User: The target is a Sphingomonadales ribosome-associated heat shock protein implicated in recycling the 50S subunit: MRLDRLLVYLRLARTRSRACAFIEEGHIRLNGRHVRRAKEEIGIGDILVLPWGDGVRIIEILSLPDRRGPPGMARSHYRELDRSAQSAIAPNQTDD

The starting antibody Fv is: VH: EVQLLESGGGLVQPGGSLRLSCAASGFTSSLYGMNWVRQAPGKGLEWVSSIFKSGGSTYYADSVKGRFTISRDNSKNTLYLQMNSLRAEDTAVYYCAGGDTAGFMDVWGQGTTVTVSS VL: DIQMTQSPSSLSASVGDRVTITCRSSQRVLMWLNWYQQKPGKAPKLLIFVASNLHSGVPSRFRGSGSETDFTLTISGLQPEDSATYYCQQDFSDPWTFGGGTKVEIK

Backbone model:
Amino acid sequence: MRLDRLLVYLRLARTRSRACAFIEEGHIRLNGRHVRRAKEEIGIGDILVLPWGDGVRIIEILSLPDRRGPPGMARSHYRELDRSAQSAIAPNQTDD
Amino acid sequence: EVQLLESGGGLVQPGGSLRLSCAASGFTSSLYGMNWVRQAPGKGLEWVSSIFKSGGSTYYADSVKGRFTISRDNSKNTLYLQMNSLRAEDTAVYYCAGGDTAGFMDVWGQGTTVTVSS
Amino acid sequence: DIQMTQSPSSLSASVGDRVTITCRSSQRVLMWLNWYQQKPGKAPKLLIFVASNLHSGVPSRFRGSGSETDFTLTISGLQPEDSATYYCQQDFSDPWTFGGGTKVEIK
């Protein structure tokens, strides 16, 4: 799924034009690297880091939305990761 | 808690090769971004190379491109740096540093010393 | 490449002082700027990430601020254990680059 569309559907950006600008300026880190292409592919299990206010939000994609839904539905597609824990949250311990 | 331990440093002649290892222990998930950072004696920090879990993307400082290769074995939680065509200016303490799920350099090893001298 | 210029290169201060270290990038790094502390003979330790976010376990006397090209690390109420070299580092653009360091000594 395109990153610019995902940001709009998850209510992390108001419009696709704003999402594109945000991505192209390099504000988004995807799986530890900065991306600059609005059409960057994003999928289940990917980790986004995005600036939010004075800090950052770190989210893991749990499922891909098919539309811009209500706020509760939008939040059901991802979970917040908490940096206050010392080590990374272990999203999949069965992978080798 | 994640701990990182570097090994494989030593004394080598110019033009020689070394392979550094960085073993991760104490936890649990794969680190999402792993890095090599070096520090020459009495000098500051210099980023050398990065590898990201997703996509296997690798990045190198210009000073080491073509000579160094970063790799990882996620089944062993181990990061490697293959260093070829070594030069005197590669003399440094080499740290491995890894991130949490966000890929910042939260955790650092103690370093392993590489000395390149005739 | 983005060059990171730290100032001052060294300073000497008393316990309890407010210490300010600046870091300037040659190009915009937005807020993708980290701060590290390194004590002699030891590995660096992450203090602050994304300009102003305090890493877990770091004392609240440390504060990061700034954006774009101009960044500041402030230590309010300097303690003896804060004697170290401090580095800024941008992780916005490849290659990632560090500042030259600021050595903080206790009088």
């Amino acid at each position: 799924m395109r990153l610019d569309r995902l940001l709009v559907y998850l209510r992390l950006a108001r419009t696709r034009s704003r999402a594109c600008a945000f991505i192209e300026e390099g504000h988004i880190r995807l799986n530890g690297r900065h991306v600059r292409r609005a059409k960057e592919e994003i999928g289940i299990g990917d980790i986004l880091v995005l600036p939010w206010g004075d800090g950052v939000r770190i989210i893991e994609i749990l499922s891909l939305p098919d539309r811009r839904g209500p706020p509760g539905m939008a939040r059901s597609h991802y979970r917040e990761l908490d940096r206050s824990a010392q080590s990374a949250i272990a999203p999949n311990q069965t992978d080798d | 808690e994640v701990q990182l331990l570097e090994s494989g440093g030593g004394l080598v002649q110019p033009g020689g090769s070394l392979r550094l290892s960085c073993a991760a222990s104490g936890f649990t998930s794969s680190l999402y971004g792993m890095n090599w950072v070096r520090q020459a004696p009495g000098k500051g920090l210099e980023w050398v190379s990065s590898i990201f879990k997703s996509g296997g993307s690798t990045y190198y400082a210009d000073s080491v491109k073509g000579r160094f290769t970063i790799s990882r074995d996620n089944s062993k939680n181990t990061l490697y740096l293959q260093m070829n065509s070594l030069r005197a200016e590669d003399t440094a303490v080499y740290y491995c540093a890894g991130g949490d799920t966000a890929g910042f350099m939260d955790v650092w090893g103690q370093g392993t010393t590489v000395t390149v001298s005739s | 490449d983005i060059q990171m210029t730290q100032s001052p290169s060294s300073l000497s201060a008393s316990v309890g002082d407010r210490v300010t270290i600046t870091c300037r990038s040659s190009q915009r790094v937005l807020m993708w700027l980290n701060w590290y502390q390194q004590k002699p003979g030891k590995a660096p330790k992450l203090l602050i990430f994304v300009a102003s976010n305090l890493h877990s376990g770091v004392p609240s006397r440390f504060r990061g601020s700034g954006s774009e090209t101009d960044f500041t690390l402030t230590i309010s109420g300097l303690q003896p254990e804060d004697s170290a070299t401090y580095y800024c580092q941008q992780d916005f653009s490849d290659p990632w680059t560090f500042g030259g360091g600021t050595k903080v000594e206790i009088k």

Where is the site?

Model: It spans Glu25 to Arg36, a strand-and-loop surface from Ile47 to Ile58, and the stretch around Arg83. All structures and binding effects here are computed, not measured. Binder residues are marked HC (heavy chain) or LC (light chain), and unmarked residues are the target's. Numbering is sequential along each chain.

User: The first trial is LC R28Y, at a CDR-L1 arginine with no steady target contact. What is the expected affinity change?

Model: A predicted decrease, so the start remains the running best. The tyrosine finds no steady partner either, and the contacts leave the loss unexplained.

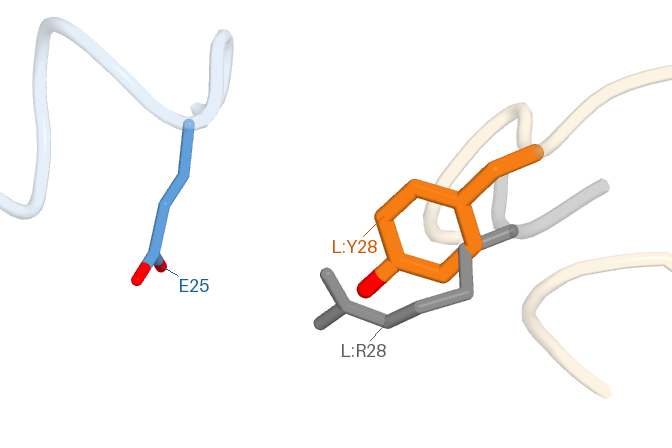
LC R28Y near Glu25, with the old side chain gray, the new one orange and the target's residues blue. Throughout, dashed lines are the polar contacts of just the one model drawn; the text goes by what most predictions agree on, which may be fewer bonds.

User: LC Asn53 in CDR-L2 grazes Asp54 and Gly55. How would LC N53H change the interaction?

Model: It is predicted to weaken it greatly, so it is dropped. No reliable pose emerges, so it is only a guess that a rigid ring fits this loop poorly.

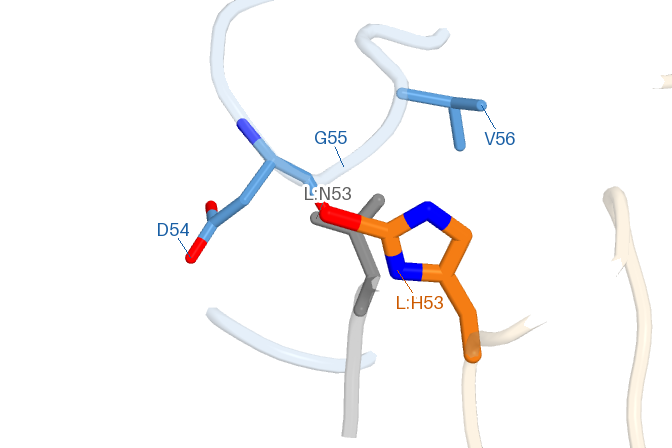
LC N53H with Asp54, Gly55 and Val56.

User: HC Thr101 in CDR-H3 rests against Leu81. Is HC T101V an upgrade or a downgrade?

Model: A predicted upgrade, and the new running best. The pose shifts, and valine touches Ile58 and Pro91 as well as Leu81. Replacing a hydroxyl with a methyl probably suits these nonpolar neighbours.

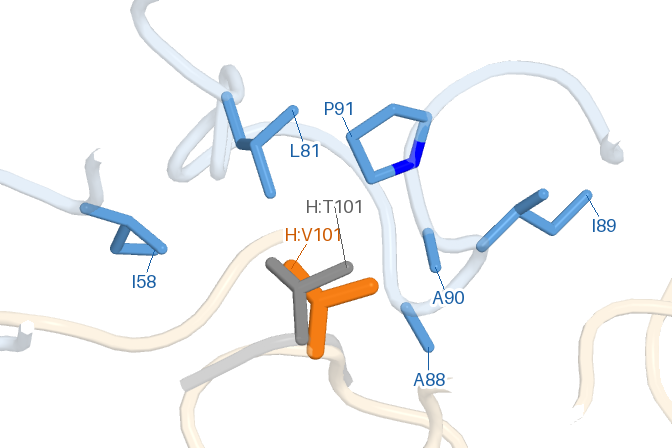
HC T101V with Ile58, Leu81 and Ala88 to Pro91.

User: Next comes HC T28H/D100E with LC F49W. HC Thr28 brushes Gln93, HC Asp100 forms a salt bridge with Arg83, and framework LC Phe49 lies against Arg83. What happens to the bound state?

Model: It is destabilised in the model, and the set is dropped. The histidine hydrogen-bonds to the Gln93 backbone and the tryptophan adds Val56, but the glutamate trades Arg83 for Ile89 in a shifted pose. The lost bridge may matter, though no mutation is isolated.

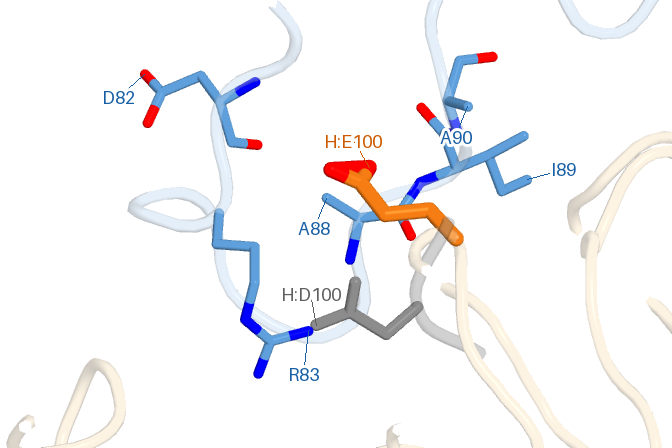
HC D100E with Asp82, Arg83 and Ala88 to Ala90.

User: Consider HC Y32R with LC S56D/D94G. HC Tyr32 skims Ala90 and Pro91, LC Ser56 has no steady contact, and LC Asp94 forms a salt bridge with Arg33. What is expected for affinity?

Model: A large predicted decrease, so none is kept. There is no trustworthy pose to inspect. Removing Arg33's partner while bringing another arginine to a basic target is a plausible cause.

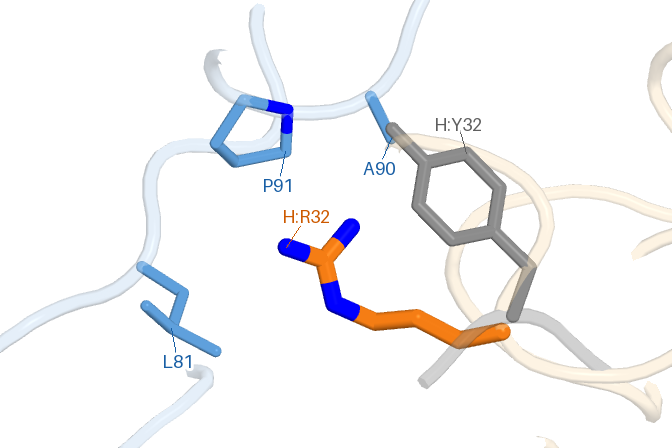
HC Y32R, laid onto the earlier design's pose, with Leu81, Ala90 and Pro91.

User: LC Asn53 now hydrogen-bonds to the Asp54 backbone, and LC Trp96 in CDR-L3 just reaches Gly32. How would LC N53Q/W96Y change the interaction?

Model: It is predicted to strengthen it, and both join the running best. Glutamine keeps the hydrogen bond and settles against Asp54 and Gly55, while the tyrosine still only grazes Gly32. New hydrogen bonds link HC Tyr59 to Arg33, LC Ser52 to Asp54 and LC Phe92 to Arg36. A longer, flexible amide may fit this loop better, but the credit belongs to the pair.

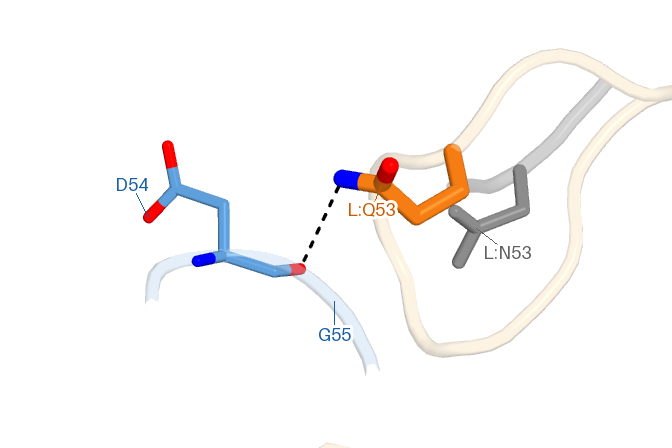
LC N53Q with Asp54 and Gly55.

User: HC Phe27 and HC Tyr32 in CDR-H1 have no steady contacts here, while HC Tyr59 in CDR-H2 lies against Arg33 and hydrogen-bonds to it. Is HC F27I/Y32H/Y59P an upgrade or a downgrade?

Model: A large predicted downgrade, so it is discarded. The pose moves, the histidine barely reaches Asn31 and Ile47, and the isoleucine and proline make no steady contact. Proline cannot replace tyrosine's hydroxyl and may distort the backbone, though the other mutations could contribute.

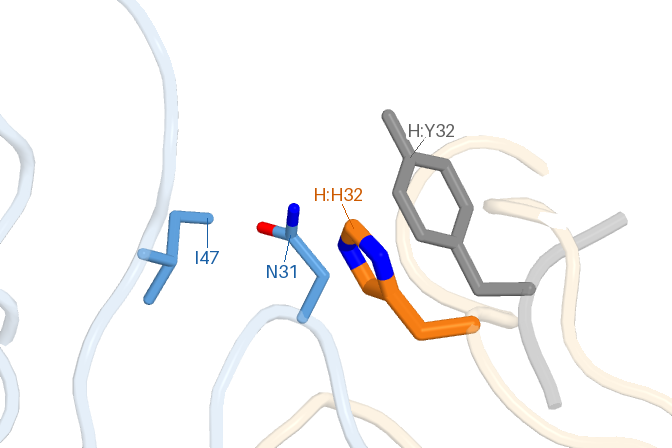
HC Y32H with Asn31 and Ile47, the old binder laid onto the new pose.

User: HC Ala102 nestles against Val49 and Ile58, its backbone hydrogen-bonded to Arg29, and LC Met31 touches Pro51. How does HC A102S with LC M31F affect the bound state?

Model: It is strongly destabilised in the model, and neither is kept. In a shifted pose, phenylalanine still meets Pro51, while serine holds Arg29 but loses Val49 and Ile58. A hydroxyl probably suits that greasy patch poorly, although the ring may share the blame.

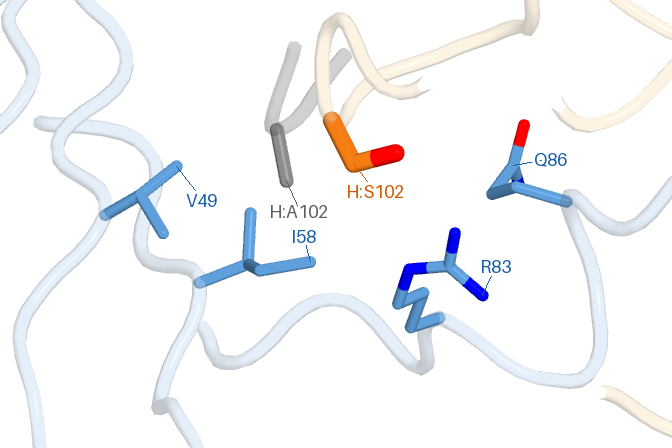
HC A102S with Val49, Ile58, Arg83 and Gln86.

User: What affinity change is expected for HC F27N with LC V50W/D94Y? HC Phe27 has no steady contact, LC Val50 skims Asp54 to Val56, and LC Asp94 pairs with Arg33.

Model: A large predicted decrease, leaving the running best unchanged. Tryptophan reaches Val56, Ile58 and Arg83, but the pose shifts, and neither the asparagine nor the tyrosine finds a steady partner. Arg33 loses its salt bridge and its hydrogen bond to HC Tyr59, which may outweigh the added packing.

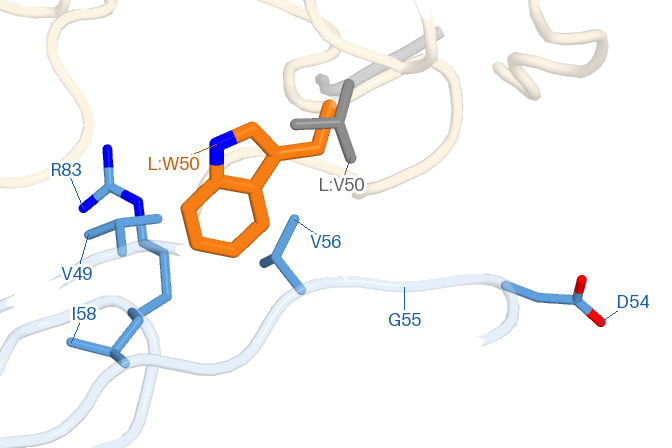
LC V50W with Val49, Asp54 to Val56, Ile58 and Arg83.

User: HC Ser54 touches Asp96, and HC Asp106 in CDR-H3 forms a salt bridge with Arg83. How would HC S54D/D106Y change the interaction?

Model: It is predicted to weaken it, so both are dropped. The pose shifts, the new aspartate has no steady contact, and tyrosine lies against Ile89. Losing the Arg83 bridge, or placing an acid near Asp96, could be responsible.

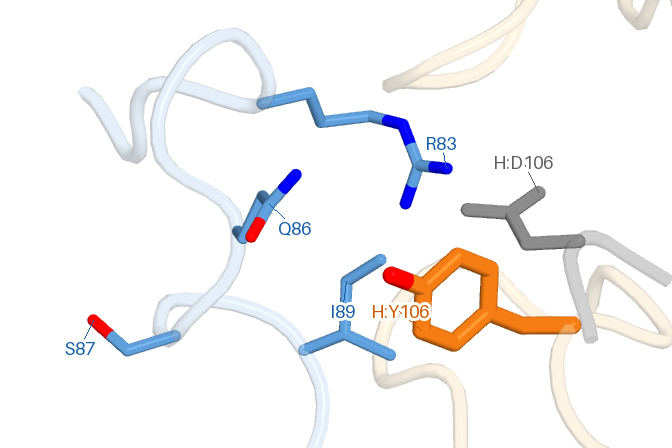
HC D106Y with Arg83, Gln86, Ser87 and Ile89.

User: HC Phe52 in CDR-H2 covers Gly32 and Arg33, while HC Gly33 and HC Gly55 lack steady contacts. Is HC G33S/F52Y/G55D an upgrade or a downgrade?

Model: A predicted upgrade, and it becomes the running best. Tyrosine stays on Arg33 as the pose adjusts, and the LC Asp91 backbone gains a hydrogen bond to His34. The new serine and aspartate make no steady contact, so the cause is unclear. Replacing glycines might steady the loops, and extra negative charge might suit this basic surface.

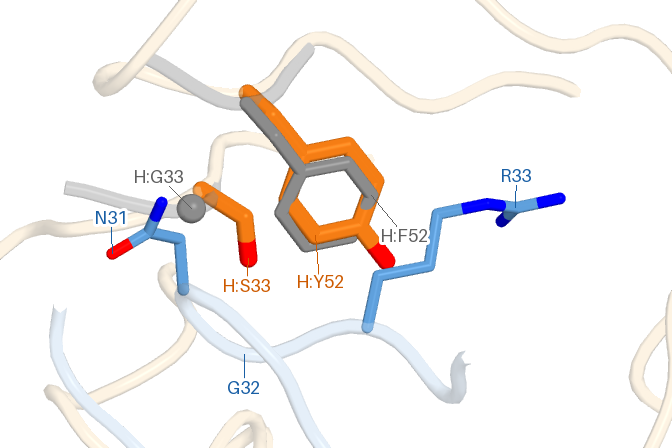
HC F52Y/G33S with Asn31, Gly32 and Arg33.

User: LC Phe92 in CDR-L3 rests on Gly26, its backbone hydrogen-bonded to Arg36. What does LC F92I do to the bound state?

Model: It is essentially unaltered in the model, so phenylalanine stays. Isoleucine gives up those contacts and leans on His34, suggesting that the ring is not essential.

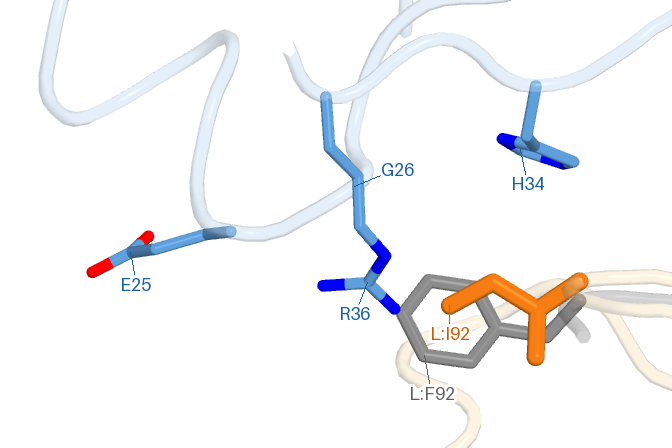
LC F92I with Glu25, Gly26, His34 and Arg36.

User: HC Asp100 lies against Arg83 in a salt bridge. What is the expected affinity change for HC D100L?

Model: A predicted decrease, so aspartate stays. Leucine makes no steady contact, and HC Val101 loses Ile58. Since glutamate also missed Arg83 in its trial, both the charge and the short reach of aspartate probably matter.

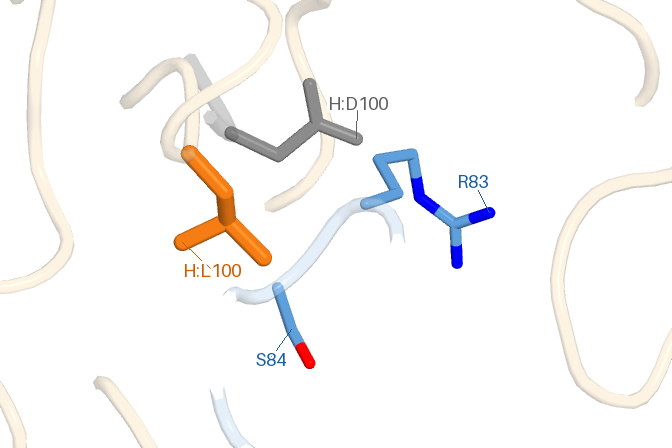
HC D100L with Arg83 and Ser84.

User: LC Asp91 forms a salt bridge with Arg29 and backbone hydrogen bonds to Arg29 and His34, while LC Phe92 contacts Gly26 and Arg36. How would LC D91N/F92V change the interaction?

Model: It is predicted to weaken it greatly, and the pair is dropped. The pose shifts, asparagine keeps only the backbone bond to Arg29, and valine merely brushes its neighbours. Lost charge and reduced packing probably add up.

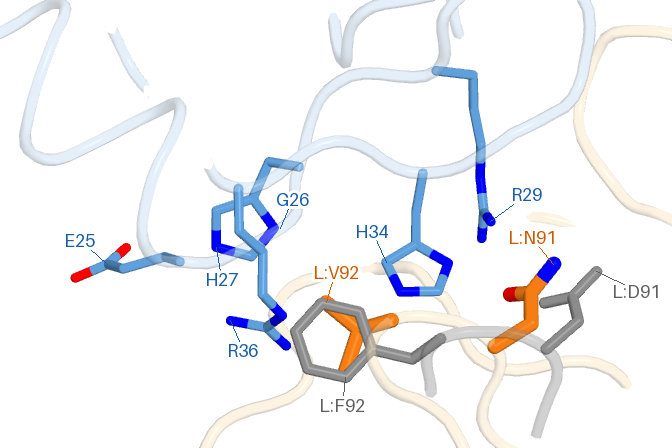
LC D91N/F92V with Glu25 to His27, Arg29, His34 and Arg36.

User: LC Trp32 in CDR-L1 lies against Arg29, His34 and Val56. Is LC W32T an upgrade or a downgrade?

Model: A large predicted downgrade, so tryptophan stays. Threonine barely reaches His34, and LC Met31 loses Pro51. The broad ring probably fills a space that a small side chain cannot.

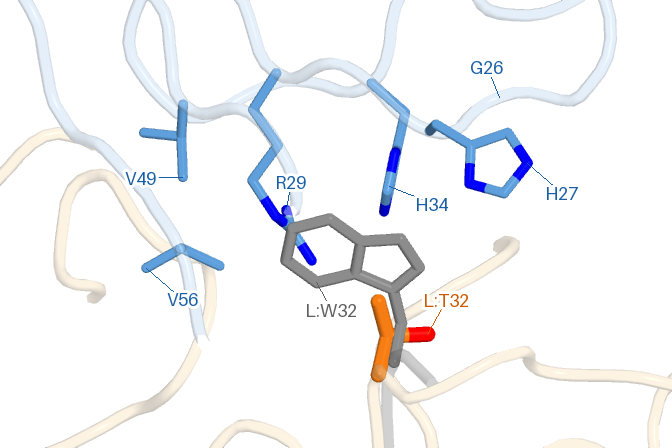
LC W32T with Gly26, His27, Arg29, His34, Val49 and Val56.

User: How does LC D91L, replacing the aspartate that holds Arg29 and His34, affect the bound state?

Model: It is destabilised in the model, and the mutation is dropped. Like asparagine, leucine retains the backbone bond to Arg29 but loses the salt bridge and the His34 bond, pointing to the charge as important.

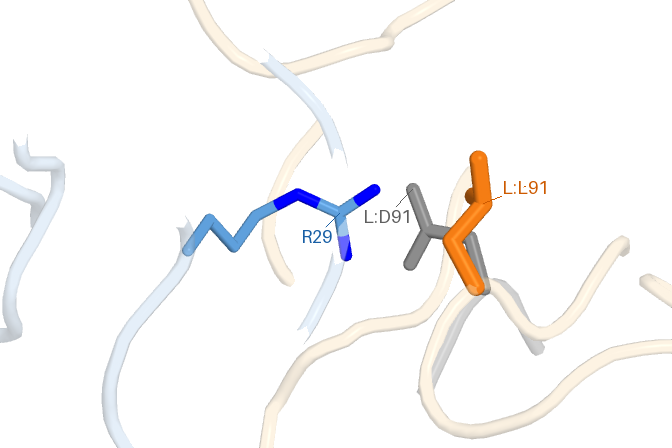
LC D91L with Arg29.

User: Which design is best overall?

Model: The one carrying HC G33S/F52Y/G55D/T101V and LC N53Q/W96Y. It is predicted to bind far better than the start, with a confidently modelled interface.

Its sequence is: VH: EVQLLESGGGLVQPGGSLRLSCAASGFTSSLYSMNWVRQAPGKGLEWVSSIYKSDGSTYYADSVKGRFTISRDNSKNTLYLQMNSLRAEDTAVYYCAGGDVAGFMDVWGQGTTVTVSS VL: DIQMTQSPSSLSASVGDRVTITCRSSQRVLMWLNWYQQKPGKAPKLLIFVASQLHSGVPSRFRGSGSETDFTLTISGLQPEDSATYYCQQDFSDPYTFGGGTKVEIK

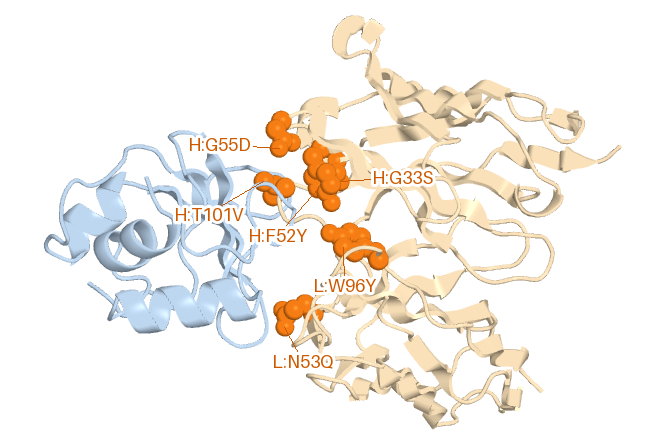
The final complex, with the target pale blue, the binder pale orange and side chains that differ from the start as orange spheres.

User: What does this target want from a binder?

Model: The predictions favor aspartates facing its arginines: LC Asp91 at Arg29, HC Asp100 and HC Asp106 at Arg83, and LC Asp94 at Arg33. They also favor a large aromatic at LC 32, against Arg29, His34 and Val56, and small nonpolar side chains at HC 101 and HC 102, against Ile47, Val49 and Ile58. Single mutations support LC Asp91, HC Asp100, LC Trp32 and HC Val101.

Combined trials suggest tyrosines at HC 52 and HC 59 beside Arg33, and glutamine at LC 53 along the Asp54 loop. LC 92 accepts either phenylalanine or isoleucine.

The predictions argue against removing those aspartates, shrinking LC Trp32, putting hydroxyls on the nonpolar patch, or placing histidine at LC 53.